# Antibody Fv designs against a bacterial DUF6883 domain-containing protein

Target, a bacterial DUF6883 domain-containing protein: MKLPGRDRAFVPERKLTAYLLSLSHPVGRAKARFFHRFGFDASNTDLLRDELLALALARHADVARTEHTAYGTKYVVDGSLSTPSGDEVVVRTVWMIEKSEPDARRFVTAYPA

Starting Fv, with heavy (H:) and light (L:) chains each numbered sequentially: VH: QVQLVQSGAEVKKPGSSVKVSCKASGGTIRKLVISWVRQAPGQGLEWMGWINPKHGTTNYAQKFQGRVIITADESSNTAYMELNSLKSEDTAVYYCAKGVKIKSKHAVIINTGALDIWGQGTMVTVSS VL: DIVLTQTPLSLPVSLGDQASISCRSSQSVLDDYGDNLLHWYLQKPGQSPKLLIYKASNRYSGVPDRFSGSGSGTDFTLKISRVEAEDLGVYFCSQALLNRPTTFGAGTKLELK

Predicted starting complex, target first:
């Protein structure tokens, strides 16, 4: 099973700049240290966005877990990212289909698998 | 069986620029990390920088920051190193080389930075 | 920058001798995955360098088993159990830690007495 409607996946820029790549964010800074280590930072957010979107579209990116909530459904998708440092890393990504926006697949978070 | 073939020797005047090419065969340059290393006559090896062509990202040694531009062209399967404002101490053989990547035990592919395939070298002579 | 100090700078040998070359790093070259990113090359006159040992102790494809590497952290050794004529040349150590400039040792010339 793949992420439903994965061709409509999107990654909000603020999710990258204010959370996933923010070394000062109280919850996200451990994730930010991971991505910074491999060459992702605030100066190249388009690279991380494009890798996350490619992960969602990958032929081998199966949904590992589904969570139903009052506000919609979360999908967990594992896959690899090619990094600016020339490494490849396995990450767990979380995507959301909100009941209020059923046509969108919104990126929630990513972290090392 | 990746091979790297470099452009021919060049003679340059001080203050000019040189652009050395490095054409890959037996593999796509997009999958490689290409480093540039130089060696002045009778001297040791000096790393200049690398490029990851997939993302167009570069990393330069501090000594060359501002004078070196490393690029890649996927359509021609070729990497380039341009060195500007040449001085006599830039006289050297310039090598391109590809990095070795290995799978780690945590399913991570690591760029080791070891250079396993080298071009034949390009002599650049800077003289008045 | 990480400084690599090779000793000796010149190593005269007879064919059949054992040879030992030291490389000392100003800082640890151990990465977060437990690998020492310290590599050894041989350069013969008029040739490009050739990779011998990667990650301190791994022989590259086609390298004879008379070559061995050892060490960890800051102190590394390349050994040749029985020197052959084709082994003569200049040996370089190199470090390539992630997110650090790559550096080389000054070289050790292995030459006949």

All structures and binding outcomes here are computed, not measured.

## Design 1: H:V108G/H:N111R

In CDR-H3, H:V108 rests against target V89, while H:N111 touches target G86 and hydrogen-bonds with S85 and D87. Predicted affinity rises, and this design becomes the current lead. H:R111 preserves the asparagine's contacts. H:G108 only grazes the target, but neighboring H:A107 gains a backbone hydrogen bond with target V90. Glycine may let the loop settle along this strand, although neither replacement is tested alone.

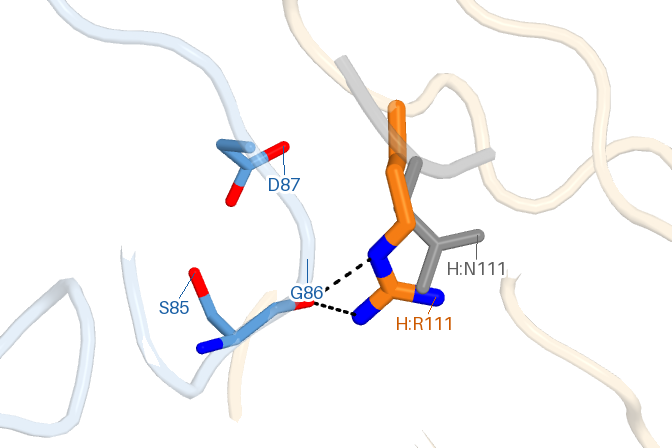
H:N111R, with the old side chain gray, the new one orange, and target S85, G86 and D87 blue. Here and below, any dashes link polar atoms that lie close in one sampled model; the text counts only contacts that most of the models share.

## Design 2: H:K54L/H:T57S

In CDR-H2, H:K54 forms a salt bridge with target E51 and hydrogen-bonds to S82. H:T57 touches target P84 and hydrogen-bonds to its backbone. The variant is a poorer predicted binder than the current lead. Serine retains threonine's contacts, whereas leucine hardly reaches E51 or S82, so the lost charge pairing is the likelier cause.

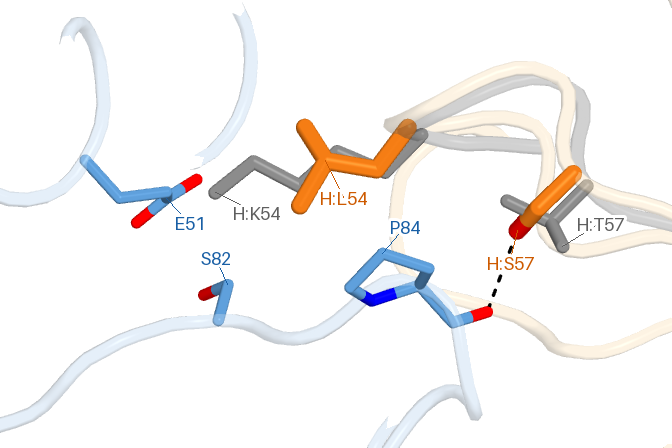
H:K54L and H:T57S beside target E51, S82 and P84.

## Design 3: H:W50E/L:N99W

H:W50 in CDR-H2 lies against target S85, and L:N99 in CDR-L3 hydrogen-bonds to the backbone of target R37. Predicted affinity holds about level, and the lead stands. H:E50 makes no lasting contact, while L:W99 keeps the R37 bond and reaches target G39 and S85. One tryptophan may compensate for the other.

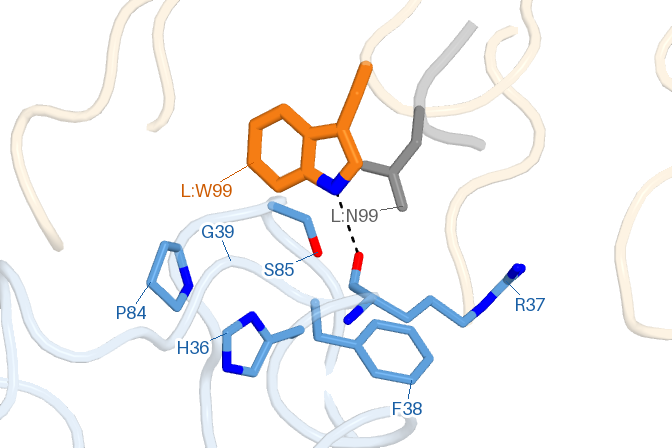
L:N99W near target R37, G39 and S85.

## Design 4: H:I110Y/H:R111S

H:I110 sits against target F38 and D87, and H:R111 runs along target S85 to D87. Predicted affinity falls sharply, and no reliable binding arrangement emerges. Tyrosine may crowd the space by F38, or serine may be too short, but the effects cannot be separated.

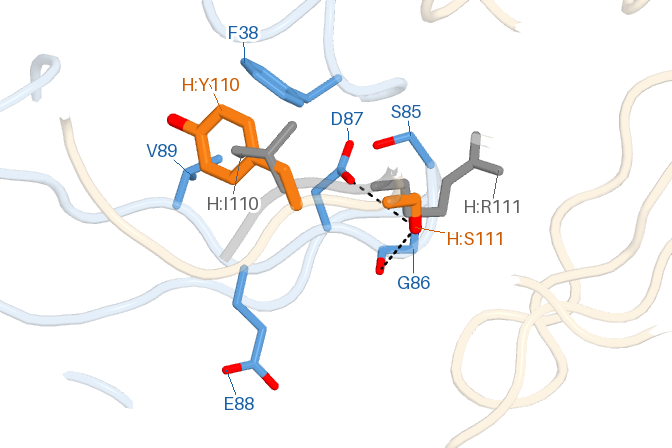
H:I110Y and H:R111S with target F38 and S85 through V89.

## Design 5: H:H55N/L:Y33F

H:H55 in CDR-H2 nestles among target L47, S82, T83 and P84, hydrogen-bonding to E51 and the T83 backbone. L:Y33 in CDR-L1 skims target F34, R37 and F38. The pair gives a poorer predicted binder. L:F33 engages F38, but H:N55 keeps only the L47 contact and T83 bond, and H:T57 loses its bond to P84. Asparagine probably fills this niche less well than histidine's ring.

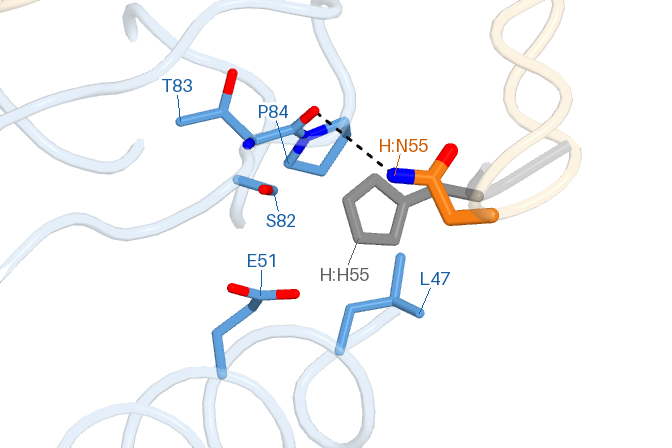
H:H55N among target L47, E51, S82, T83 and P84.

## Design 6: H:H55S/L:Y33H

Serine now replaces H:H55 between target L47 and P84, and histidine replaces L:Y33, loosely associated with target F38. Predicted affinity falls steeply, leaving the docking uncertain. A still smaller side chain at H:55 plausibly empties the niche, though L:H33 may contribute.

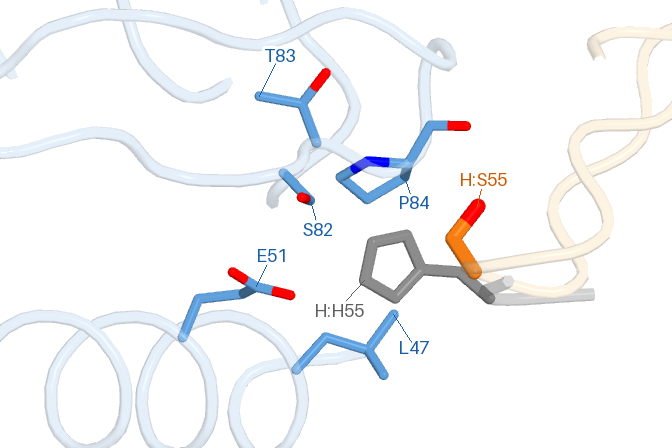
H:H55S laid onto the earlier design's pose, with target L47, E51 and S82 through P84.

## Design 7: H:G108I/H:R111N

H:G108 lightly brushes target E88 and V90, while H:R111 contacts target S85 through D87. Predicted affinity falls. H:I108 meets V90 and the restored asparagine keeps arginine's contacts, but H:V33, H:W50 and H:N52 lose their hold on target S85 and G86. A branched residue at H:108 may shift the fit, or arginine's charge may be missed near acidic D87.

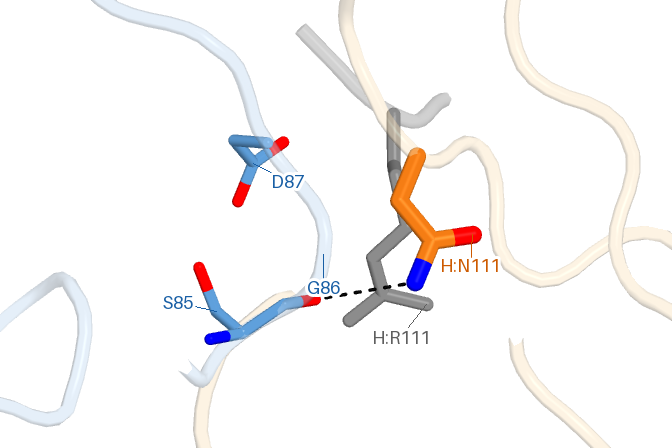
H:R111N beside target S85, G86 and D87.

## Design 8: H:I109P/H:R111M

H:I109 pairs its backbone with target E88, and H:R111 hydrogen-bonds with target S85 and D87. This is a far poorer predicted binder, with no dependable model of the complex. Proline lacks a backbone NH and may disrupt strand pairing, while methionine cannot reproduce arginine's side-chain hydrogen bond.

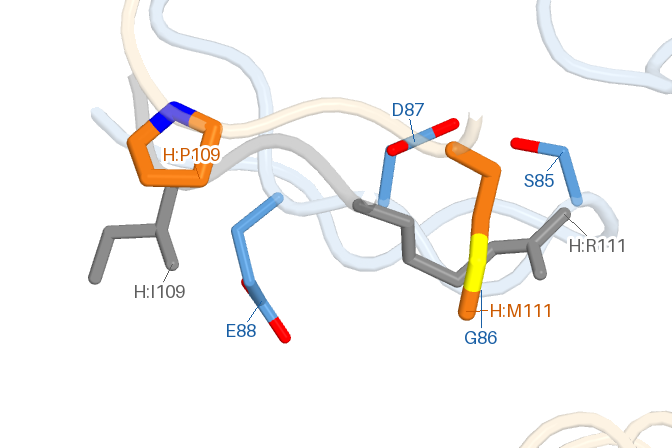
H:I109P and H:R111M along target S85 through E88.

## Design 9: H:I110M/L:Y33F

H:I110 contacts target F38 and D87, and L:Y33 sits at the fringe of target F34, R37 and F38. Predicted affinity is essentially unchanged, so neither replacement is kept. Methionine maintains isoleucine's contacts, and phenylalanine settles against F38. Both positions appear to tolerate similar hydrophobic residues, which points toward H:H55N as the liability in design 5.

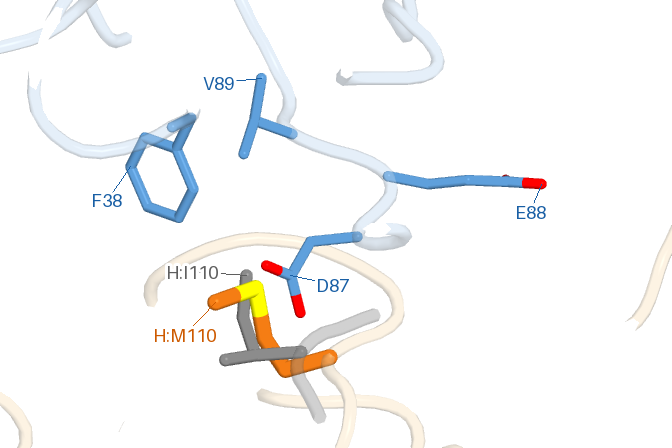
H:I110M near target F38, D87, E88 and V89.

## Design 10: H:N52D/H:G108T

H:N52 in CDR-H2 touches target G86 and hydrogen-bonds to the T83 and P84 backbone. H:G108 lies just off target E88 and V90. Predicted affinity falls a long way, and the Fv cannot be placed reliably. Aspartate may put negative charge against backbone carbonyls, while threonine returns a branched side chain to H:108. Either could be responsible.

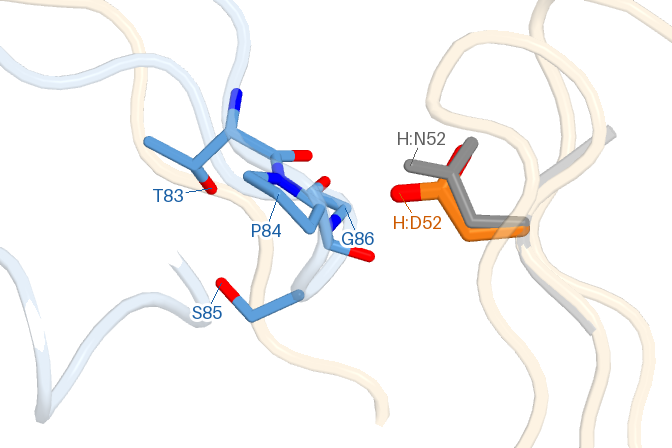
H:N52D laid onto the earlier design's pose, with target T83 through G86.

## Design 11: H:N52F/L:L98S

Phenylalanine replaces H:N52, which contacts target T83, P84 and G86. Serine replaces L:L98 in CDR-L3, which leans on target R37 and F38. The result is a better predicted binder and becomes the current lead. H:F52 lies against G86 without asparagine's hydrogen bonds, and L:S98 makes no persistent contact. H:H55 moves its hydrogen bond from the target T83 backbone to that of S82. A flat ring may suit the exposed backbone at glycine, but the contacts do not clearly explain the gain.

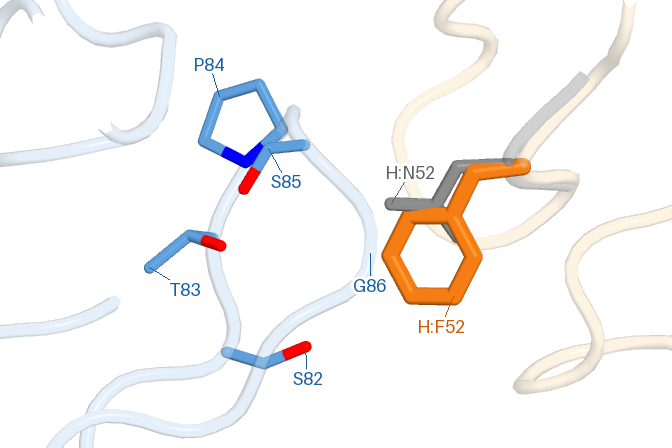
H:N52F beside target S82 through G86.

## Design 12: H:T57I/H:I109V

H:T57 touches and hydrogen-bonds to target P84, and H:I109 pairs with the target E88 backbone. Against the new lead, predicted affinity falls sharply, and no trustworthy complex results. Valine can still make backbone bonds, so suspicion rests on the lost hydroxyl at H:57.

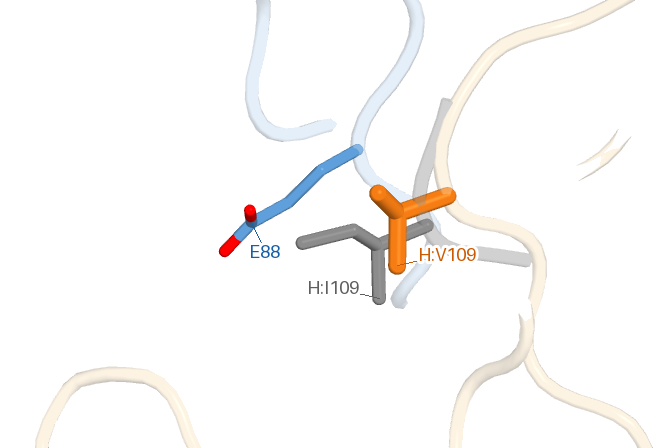
H:I109V beside target E88.

## Design 13: H:W50N/H:R111Y

H:W50 covers target S85, and H:R111 follows the target from S85 to D87. The variant is a much poorer predicted binder whose placement is unresolved. Losing both tryptophan's broad surface and arginine's flexible, charged side chain may leave this turn poorly held.

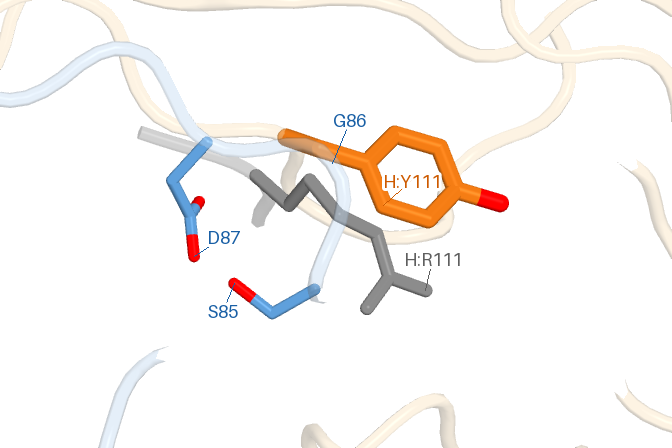
H:R111Y beside target S85, G86 and D87.

## Design 14: H:T57V/H:I109P

These replacements again address H:T57, bonded to target P84, and H:I109, paired with target E88. Predicted affinity falls far below the lead's, without a credible binding mode. Valine mimics threonine's shape but lacks its hydroxyl, and proline restricts the backbone. This echoes designs 8 and 12 without isolating either cause.

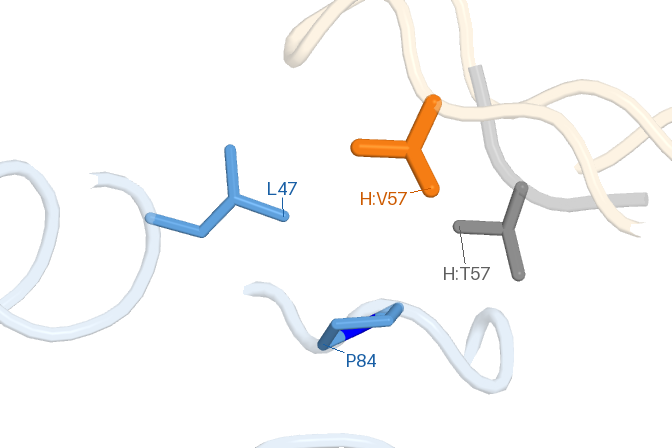
H:T57V near target L47 and P84.

## Design 15: H:A107F/L:L37M

H:A107 in CDR-H3 pairs its backbone with target V90, while L:L37 in CDR-L1 has no regular target contact. Predicted affinity rises, making this the current lead. Neither new residue holds a contact with the target. Instead, H:G108 takes over the V90 bond, H:I110 replaces H:I109 opposite target E88, and H:K101 gains a salt bridge with E88. CDR-H3 appears to slide by one residue, suggesting an indirect benefit that cannot be assigned to either replacement.

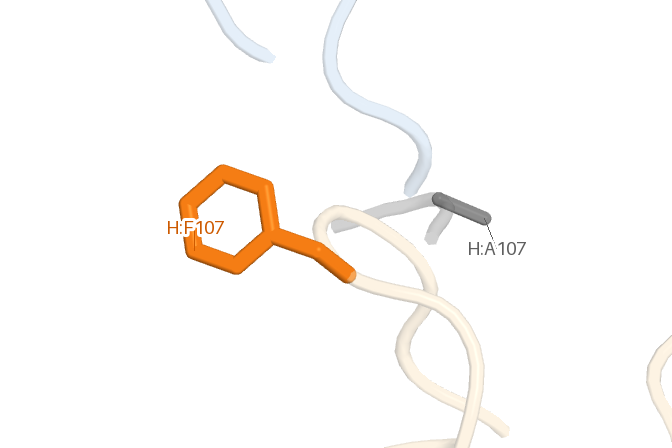
H:A107F, with the old binder laid onto the new pose and no target residue close enough to draw.

## What the predictions favor

Design 15 is the best overall, a far better predicted binder than the start, with a confidently modelled interface. It carries H:N52F/H:A107F/H:V108G/H:N111R/L:L37M/L:L98S.

Final Fv: VH: QVQLVQSGAEVKKPGSSVKVSCKASGGTIRKLVISWVRQAPGQGLEWMGWIFPKHGTTNYAQKFQGRVIITADESSNTAYMELNSLKSEDTAVYYCAKGVKIKSKHFGIIRTGALDIWGQGTMVTVSS VL: DIVLTQTPLSLPVSLGDQASISCRSSQSVLDDYGDNMLHWYLQKPGQSPKLLIYKASNRYSGVPDRFSGSGSGTDFTLKISRVEAEDLGVYFCSQALSNRPTTFGAGTKLELK

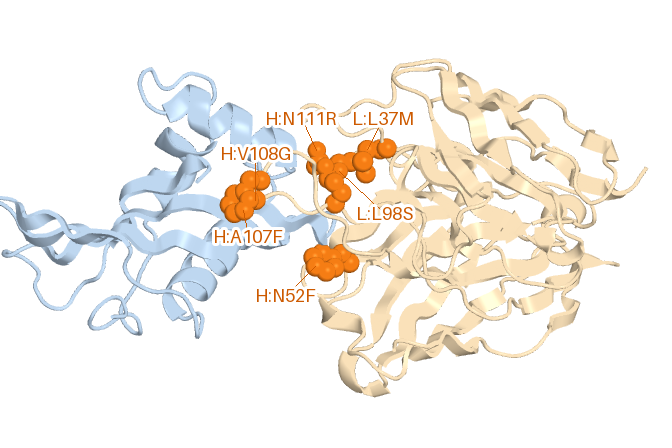
The final complex, with the target pale blue, the binder pale orange, and side chains that differ from the start as orange spheres.

Around target L47, E51 and S82 through G86, the predictions favor a positive H:K54 for E51, histidine at H:55, a hydroxyl at H:57 for the P84 backbone, and aromatic rings at H:50 and H:52 over S85 and G86.

Along the target's D87 to V90 strand, they favor backbone pairing through H:G108, H:I110 and H:T112. In the final model, H:K101 and H:R111 form salt bridges with E88 and D87, and L:S98 hydrogen-bonds to D87.

On the target helix, R37 takes acidic L:D32 and hydrogen bonds from L:Y33 and L:N99, while F38 takes hydrophobic contact from L:Y33 and H:I109.

The predictions argue against an acid at H:52, leucine at H:54, smaller residues at H:55, purely aliphatic ones at H:57, branching at H:108, proline at H:109, tyrosine at H:110, and giving up H:R111. All were tested in pairs, so each individual preference remains an inference.